Student: What chemical problem does this site on a bacterial MoaD/ThiS family protein pose?

Tutor: A binder must cover greasy side chains while satisfying the polar backbone of neighbouring loops and a glycine-tipped tail. All structures and binding outcomes here are computed, not measured.

Student: The target sequence is MALKIEVEFSPVFQTAFQSSSVLIELDEDEGTVKGLLRRLSSESEGKITSLLFEEGSDSVLPGLMVMVNNRMFTGPALNEQVVHLRDEDRVSLLYFVSGG

The starting antibody Fv, our first baseline, is VH: QVQLQESGPGLVKPSQTLSLTCTVSGYTNDLLVYDNWIRQHPGKGLEWIGYIDYDGDTSYNPSLKSRVTISRDTSKNQFSLKLSSVTAADTAVYYCAREQGIRFYWGQGTLVTVSS VL: DVVMTQSPLSLPVTLGQPASISCRSSQSLQNEYGLYYLEWFQQRPGQSPRLLIYGGPFRESGVPDRFSGSGSGTDFTLKISRVEAEDVGVYYCYQDYTTPFTFGQGTKLEIK

In silico complex, binder last:
Amino acid sequence: MALKIEVEFSPVFQTAFQSSSVLIELDEDEGTVKGLLRRLSSESEGKITSLLFEEGSDSVLPGLMVMVNNRMFTGPALNEQVVHLRDEDRVSLLYFVSGG
Amino acid sequence: QVQLQESGPGLVKPSQTLSLTCTVSGYTNDLLVYDNWIRQHPGKGLEWIGYIDYDGDTSYNPSLKSRVTISRDTSKNQFSLKLSSVTAADTAVYYCAREQGIRFYWGQGTLVTVSS
Amino acid sequence: DVVMTQSPLSLPVTLGQPASISCRSSQSLQNEYGLYYLEWFQQRPGQSPRLLIYGGPFRESGVPDRFSGSGSGTDFTLKISRVEAEDVGVYYCYQDYTTPFTFGQGTKLEIK
């Protein structure tokens, strides 16, 4: 029933989360990339919402990049299609930032 | 929605300091912004001058070396360029530009002529 | 410094025909996650540049789908499937992978 997702953070997110990674358990009805992002926002008590979503919106920020295993999804792609997660998926949160 | 506007004198005498300010408006947040200055010599291509990043760290084109200072005033939503010891070779249209995530916003550009 | 080399520098095209612009970087623009730090800008006559393509192949919002970006490693291409009159201008590739950030020389697209 629950999906166990390992979330890894690039440096910009590590500052906000005060960790390089977390393990998140999602219900299957939360089992999308966007569902994961909503859960991460909630578990931070809203502190990271501005790193994930546009203000006052459920739209993912354009500069957010989410890698699911070996596939990269841009913010716009996540707003236009549902990306499903599977148990034990590895998700990396990245932001497109100049200087590689 | 995001708009950038350059301001400053359009004429600068040789050996003086070129000073420009960019005012940024219409943004919802300043997360991970890189604020750049870029110039374009008459009839030529684009040349990156430098940036100031979200942490206030700067990086400058080595071709301009110690002549460049870029700074930010977050309380006024502005960032500025100072280019010292100018010559006629510094005559160009100067653009400010904000890179934020995948977004890249340009000002209208301002022509600065270096002439006695 | 990363040198960005565009080809051709002048591109006369008949309306409705395809156009292709090449950009080669002197080193890889790909980070450890597979993102390319390669952008394409369009500068119409008398205007500021505007972003067309970012991160290698990704089209900016509001850019017509006749524009596409492709490439890998050090070789990148901007394609216009059917050139329209509004496409006249100069096109620049740009790398923001490592400082100093650098532009290609520009490709002037004209209708012949």

Tutor: H: and L: mark its heavy and light chains, each numbered sequentially. Unprefixed residues belong to the target.

Student: Suppose someone swapped in L:Y37I in CDR-L1, framework L:Y54F and L:F101M in CDR-L3. Would that be an upgrade for binding?

Tutor: No, a predicted downgrade. In the baseline, L:Y37 rests against F96 and G100, L:F101 covers S98 and G99, and L:Y54 grazes P76. The candidate cannot be placed reliably. Losing rings beside the tail may hurt, but no replacement is isolated.

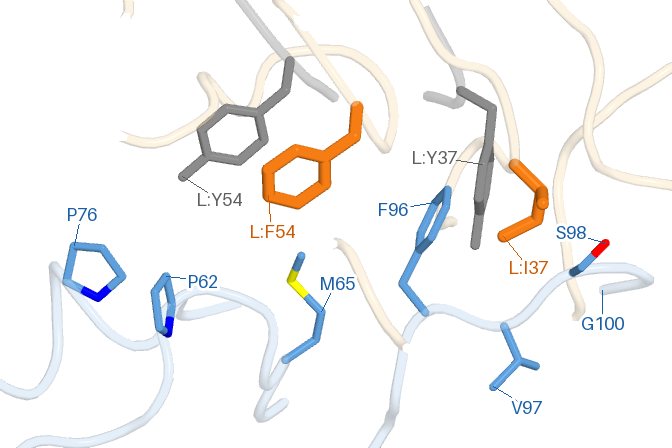
L:Y37I and L:Y54F near P62, F96 and G100, with old side chains gray, new ones orange and target residues blue. In every panel, a dashed line is a polar contact in that particular model; a bond that most other predictions lack is treated as absent in the text.

Student: Could H:G101H, in CDR-H3, weaken the interaction?

Tutor: Unlikely; it should stay similar. Glycine only brushes G63, Y95 and F96, whereas histidine lies against L61 and Y95 and hydrogen-bonds to Y95. These contacts bring no clear gain, so the baseline stands.

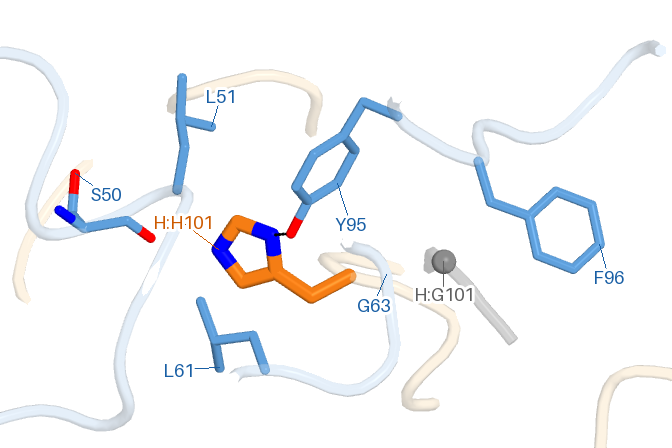
H:G101H with L61, G63 and Y95.

Student: I need a binder at least as good as the baseline. Does L:Y37R clear that bar?

Tutor: No, it is predicted to fall far short. Tyrosine meets F96 and G100, but arginine leaves no dependable binding arrangement. A positive charge probably suits this nonpolar spot poorly.

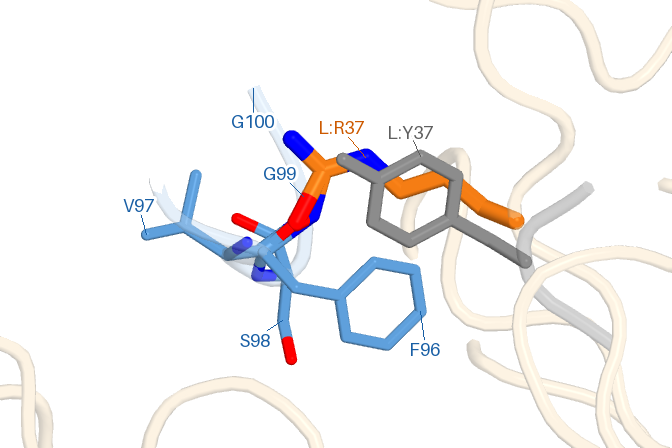
L:Y37R with F96, V97 and G100.

Student: If a candidate with H:L31W in CDR-H1, L:L35V in CDR-L1 and L:F58N in CDR-L2 were built, would it beat the baseline?

Tutor: Probably not; it is expected to fall far short. Originally H:L31 touches L51, L:L35 touches M65 and M72, and L:F58 touches T74. The candidate's placement is uncertain. Crowding or lost nonpolar cover could be responsible.

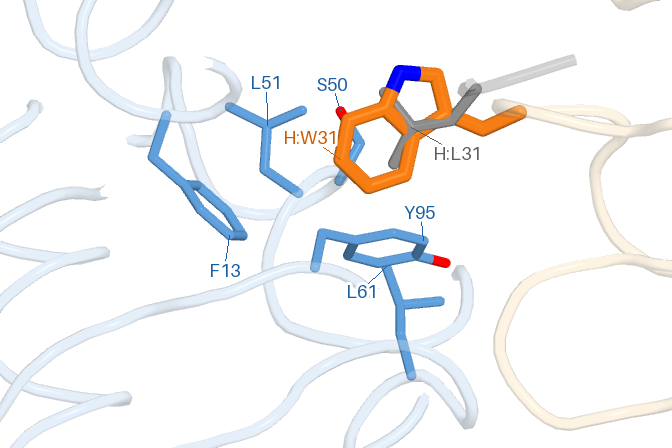
H:L31W with S50, L51 and L61.

Student: True or false: H:G101E binds less tightly than the baseline.

Tutor: True, far less tightly in the prediction, with no trustworthy placement. Histidine fits where this glycine skims Y95 and F96, so I suspect the cost of burying a negative charge rather than size.

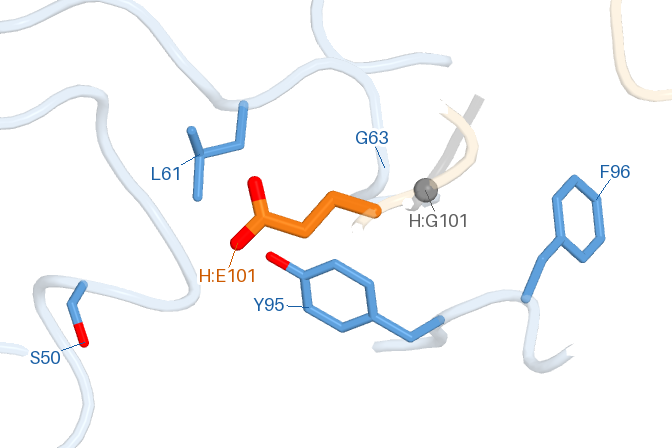
H:G101E with L61, Y95 and F96.

Student: Claim: H:I102R, in CDR-H3, makes a better binder. Agree or disagree?

Tutor: Agree, it is predicted to bind better and becomes the baseline. Isoleucine contacts P62, P76 and F96. Arginine lies along G63 and F96 and hydrogen-bonds to S98, plausibly because its long stem carries a polar tip past the ring. Nearby, H:G101 bonds backbone to backbone with G63, L:Y54 bonds to the P62 backbone, and H:R103 forms a salt bridge with E54.

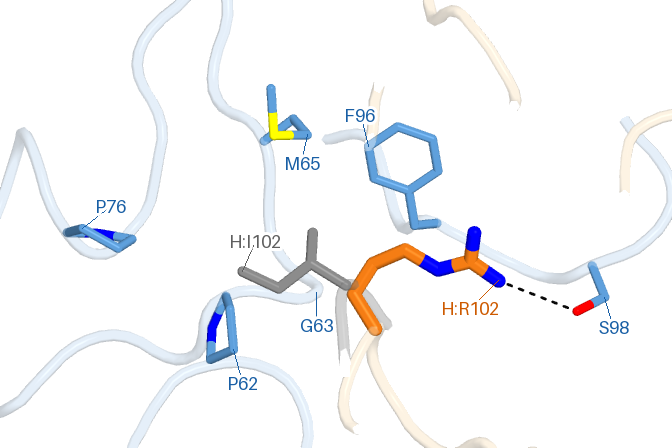
H:I102R with G63, F96 and S98.

Student: Suppose we swap in L:E60F, in CDR-L2. Is that an upgrade?

Tutor: Yes, a predicted upgrade, and it is carried forward. Glutamate hardly reaches P62, while phenylalanine settles against it. An aromatic face probably suits proline's ring better than a carboxylate does. L:Y33 also gains P11 and L:F58 gains M72, though H:R102 leaves G63.

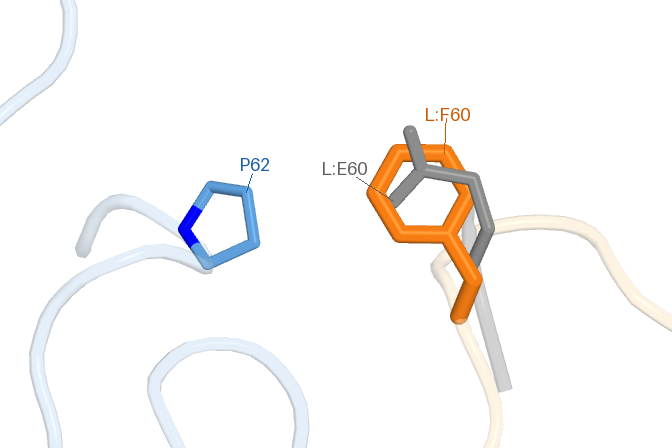
L:E60F with P62.

Student: Could H:G101H, H:R103H and L:F60Y together weaken the interaction?

Tutor: Unlikely; they should strengthen it, making this the baseline. H:H101 keeps the G63 backbone bond and adds L61 and Y95, with a hydrogen bond to the latter. In the same loop, H:H103 trades the E54 salt bridge for a hydrogen bond and close contact, still touching P62, as does L:Y60. H:G101H alone made little difference earlier, and no single replacement can take the credit.

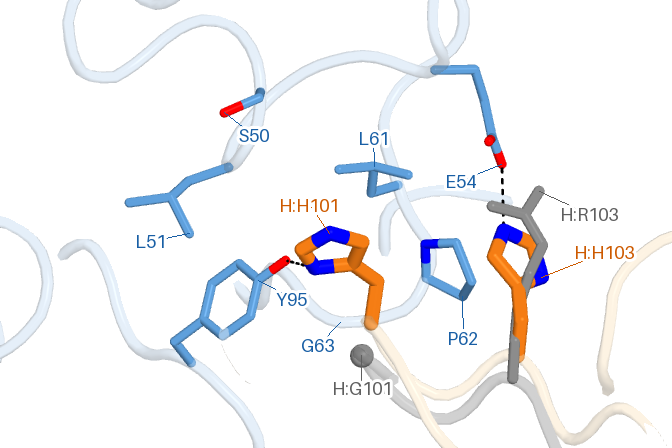
H:G101H and H:R103H with E54, L61, P62 and Y95.

Student: Does L:Y97V, in CDR-L3, at least hold the baseline's level?

Tutor: Yes, it matches it in the prediction, but is not adopted. Tyrosine leans on G100, while valine scarcely reaches G99 or G100. This ring seems dispensable.

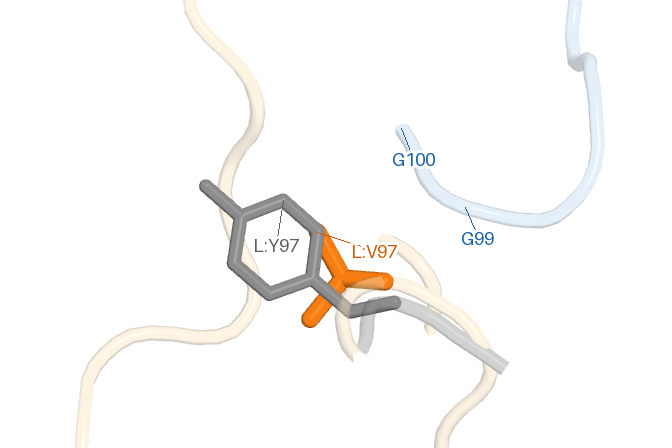
L:Y97V with G99 and G100.

Student: Assuming L:S61Y, in CDR-L2, were built, would it beat the baseline?

Tutor: Probably not; they are expected to be even, so the baseline stays. Serine just skims P76. Tyrosine covers P62 and P76 and hydrogen-bonds to N79 and the V60 backbone. The contacts do not explain the lack of gain.

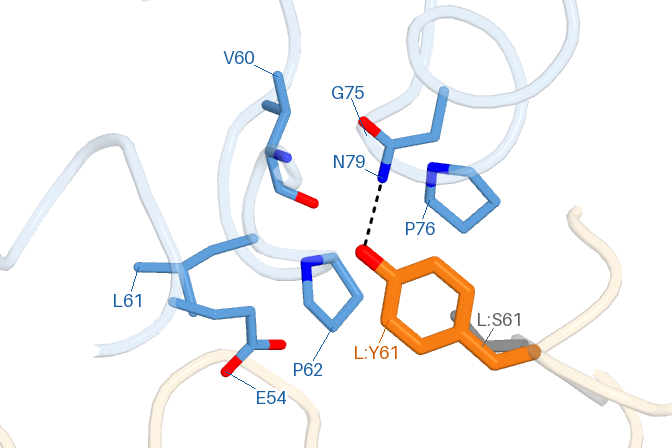
L:S61Y with V60, P62, P76 and N79.

Student: True or false: combining H:Y34Q in CDR-H1, L:L35D and L:G55F in CDR-L2 loosens binding.

Tutor: True, it is predicted to bind far less tightly, with no convincing placement. In the baseline, H:Y34 covers V97 and S98 and bonds to the S98 backbone, L:L35 nestles against M65, L94 and F96, and L:G55 grazes F96. Removing the ring, charging a greasy patch or crowding F96 could each contribute.

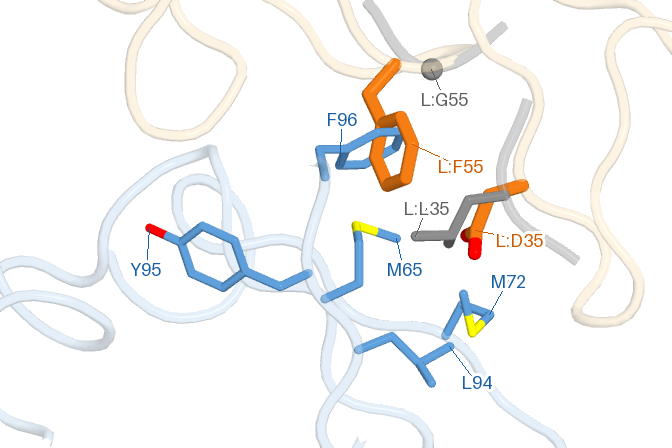
L:L35D and L:G55F, laid onto the earlier design's pose, with M65, L94 and F96.

Student: Claim: L:L35V, L:Y60W and L:Y97G together make a better binder. Do you agree?

Tutor: I disagree; predicted binding is far worse. The shorter L:V35 keeps M65 and F96 but loses L94. L:W60 still meets P62, while L:G97 all but releases G100. L:N31 also loses its hydrogen bond to G100, and L:Y33 leaves P11. The grip of CDR-L1 seems to loosen, though the cause is not isolated.

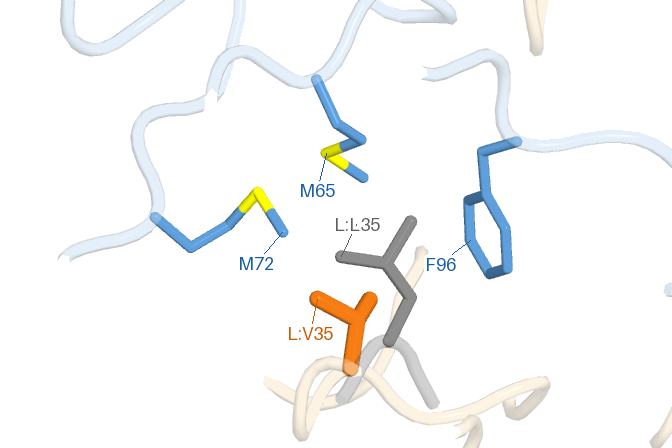
L:L35V with M65, M72 and F96, the old binder laid onto the new pose.

Student: Suppose someone swapped in H:H101Y with L:Y33F and L:Y37M in CDR-L1. Would that be an upgrade?

Tutor: No, more of a wash in the prediction, so it is not kept. H:Y101 retains L61, Y95 and the G63 backbone bond, but its side chain bonds to the S50 backbone instead of Y95. L:F33 still covers P11 and L94. L:M37 keeps F96 while giving up G100 and V97, including a hydrogen bond. Uncharged substitutes seem tolerable here, although gains might mask losses.

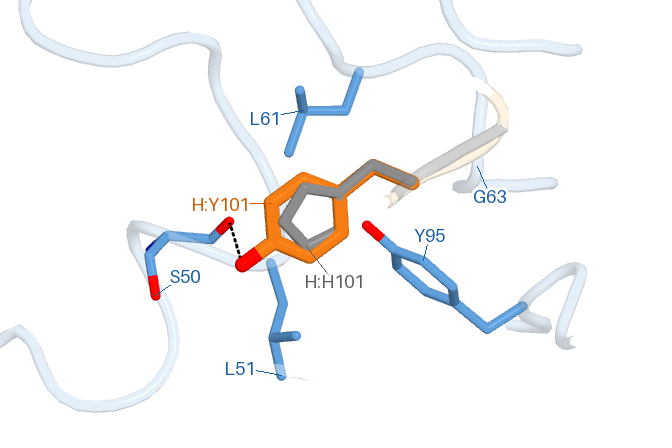
H:H101Y with S50, L61 and Y95.

Student: Could H:L31S weaken the interaction?

Tutor: Unlikely; it should stay similar, leaving the baseline unchanged. Leucine sits against S50 and L51, which serine only brushes. Neighbouring H:L32 picks up L51, perhaps compensating. L:Y60 also slips off P62, so that contact may not be essential.

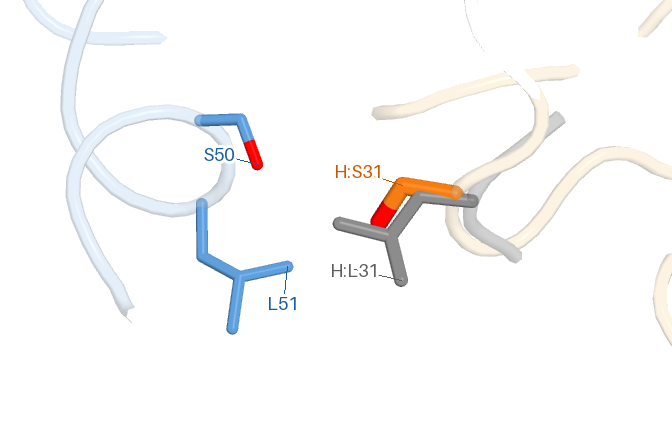
H:L31S with S50 and L51.

Student: I still need to match the baseline. Does L:Y33W with L:Y54F and L:G55S clear that bar?

Tutor: No, it is predicted to fall far short. L:W33 keeps L94 but trades P11 for E8, S92 and F96. L:F54 lacks the hydroxyl to bond with the P62 backbone and leaves P62 and F96. Both it and L:S55 merely graze M65. H:H101 loses its G63 bond, and H:R102 leaves P62 and G63. The binder appears to shift off that loop, though any of these replacements could be responsible.

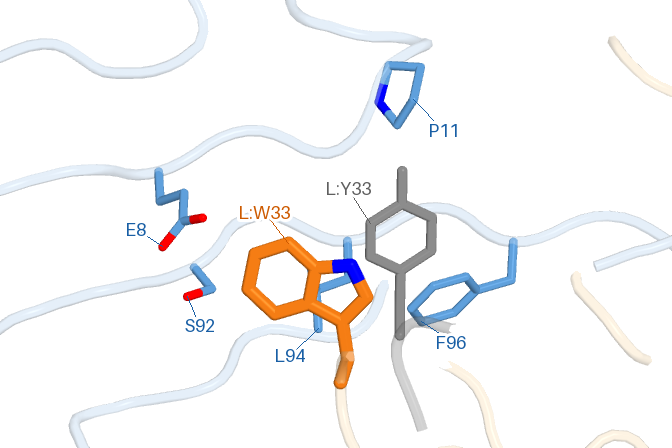
L:Y33W with E8, P11, L94 and F96.

Student: Which design comes out best?

Tutor: The one carrying H:G101H, H:I102R, H:R103H and L:E60Y, with a confidently modelled interface and far better predicted binding than the start. Its sequence is VH: QVQLQESGPGLVKPSQTLSLTCTVSGYTNDLLVYDNWIRQHPGKGLEWIGYIDYDGDTSYNPSLKSRVTISRDTSKNQFSLKLSSVTAADTAVYYCAREQHRHFYWGQGTLVTVSS VL: DVVMTQSPLSLPVTLGQPASISCRSSQSLQNEYGLYYLEWFQQRPGQSPRLLIYGGPFRYSGVPDRFSGSGSGTDFTLKISRVEAEDVGVYYCYQDYTTPFTFGQGTKLEIK

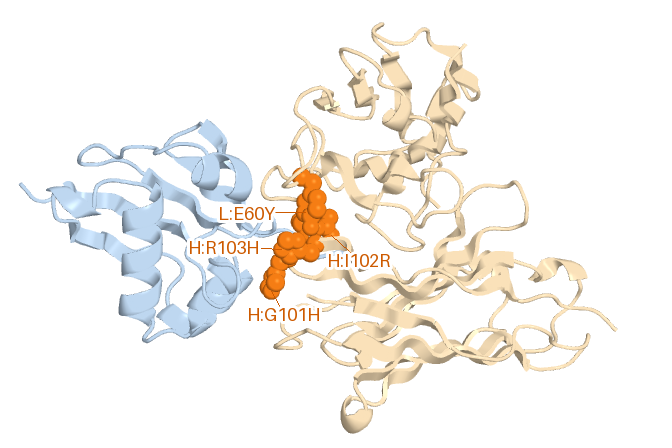
The final complex, with the target pale blue, the binder pale orange and side chains that differ from the start as orange spheres.

Student: What does this target want from a binder?

Tutor: The predictions favor covering the stretch from L94 to G100 and the loop around P62, with hydrogen bonds to both. The clearest support is for arginine at H:102, reaching past F96 to S98, and an aromatic at L:60 beside P62. Histidines at H:101 and H:103 work in combination with L:Y60, facing Y95 and E54.

They also favor keeping H:Y34 and L:F101 along the tail, L:L35 on the greasy patch, L:Y54 at the P62 backbone and glycine at L:55, though these change only within groups of replacements. H:31 and L:97 tolerate smaller residues, and extra contacts from L:61 add nothing clear. Above all, the predictions favor avoiding arginine at L:37 and glutamate at H:101, where charges would meet largely nonpolar surface.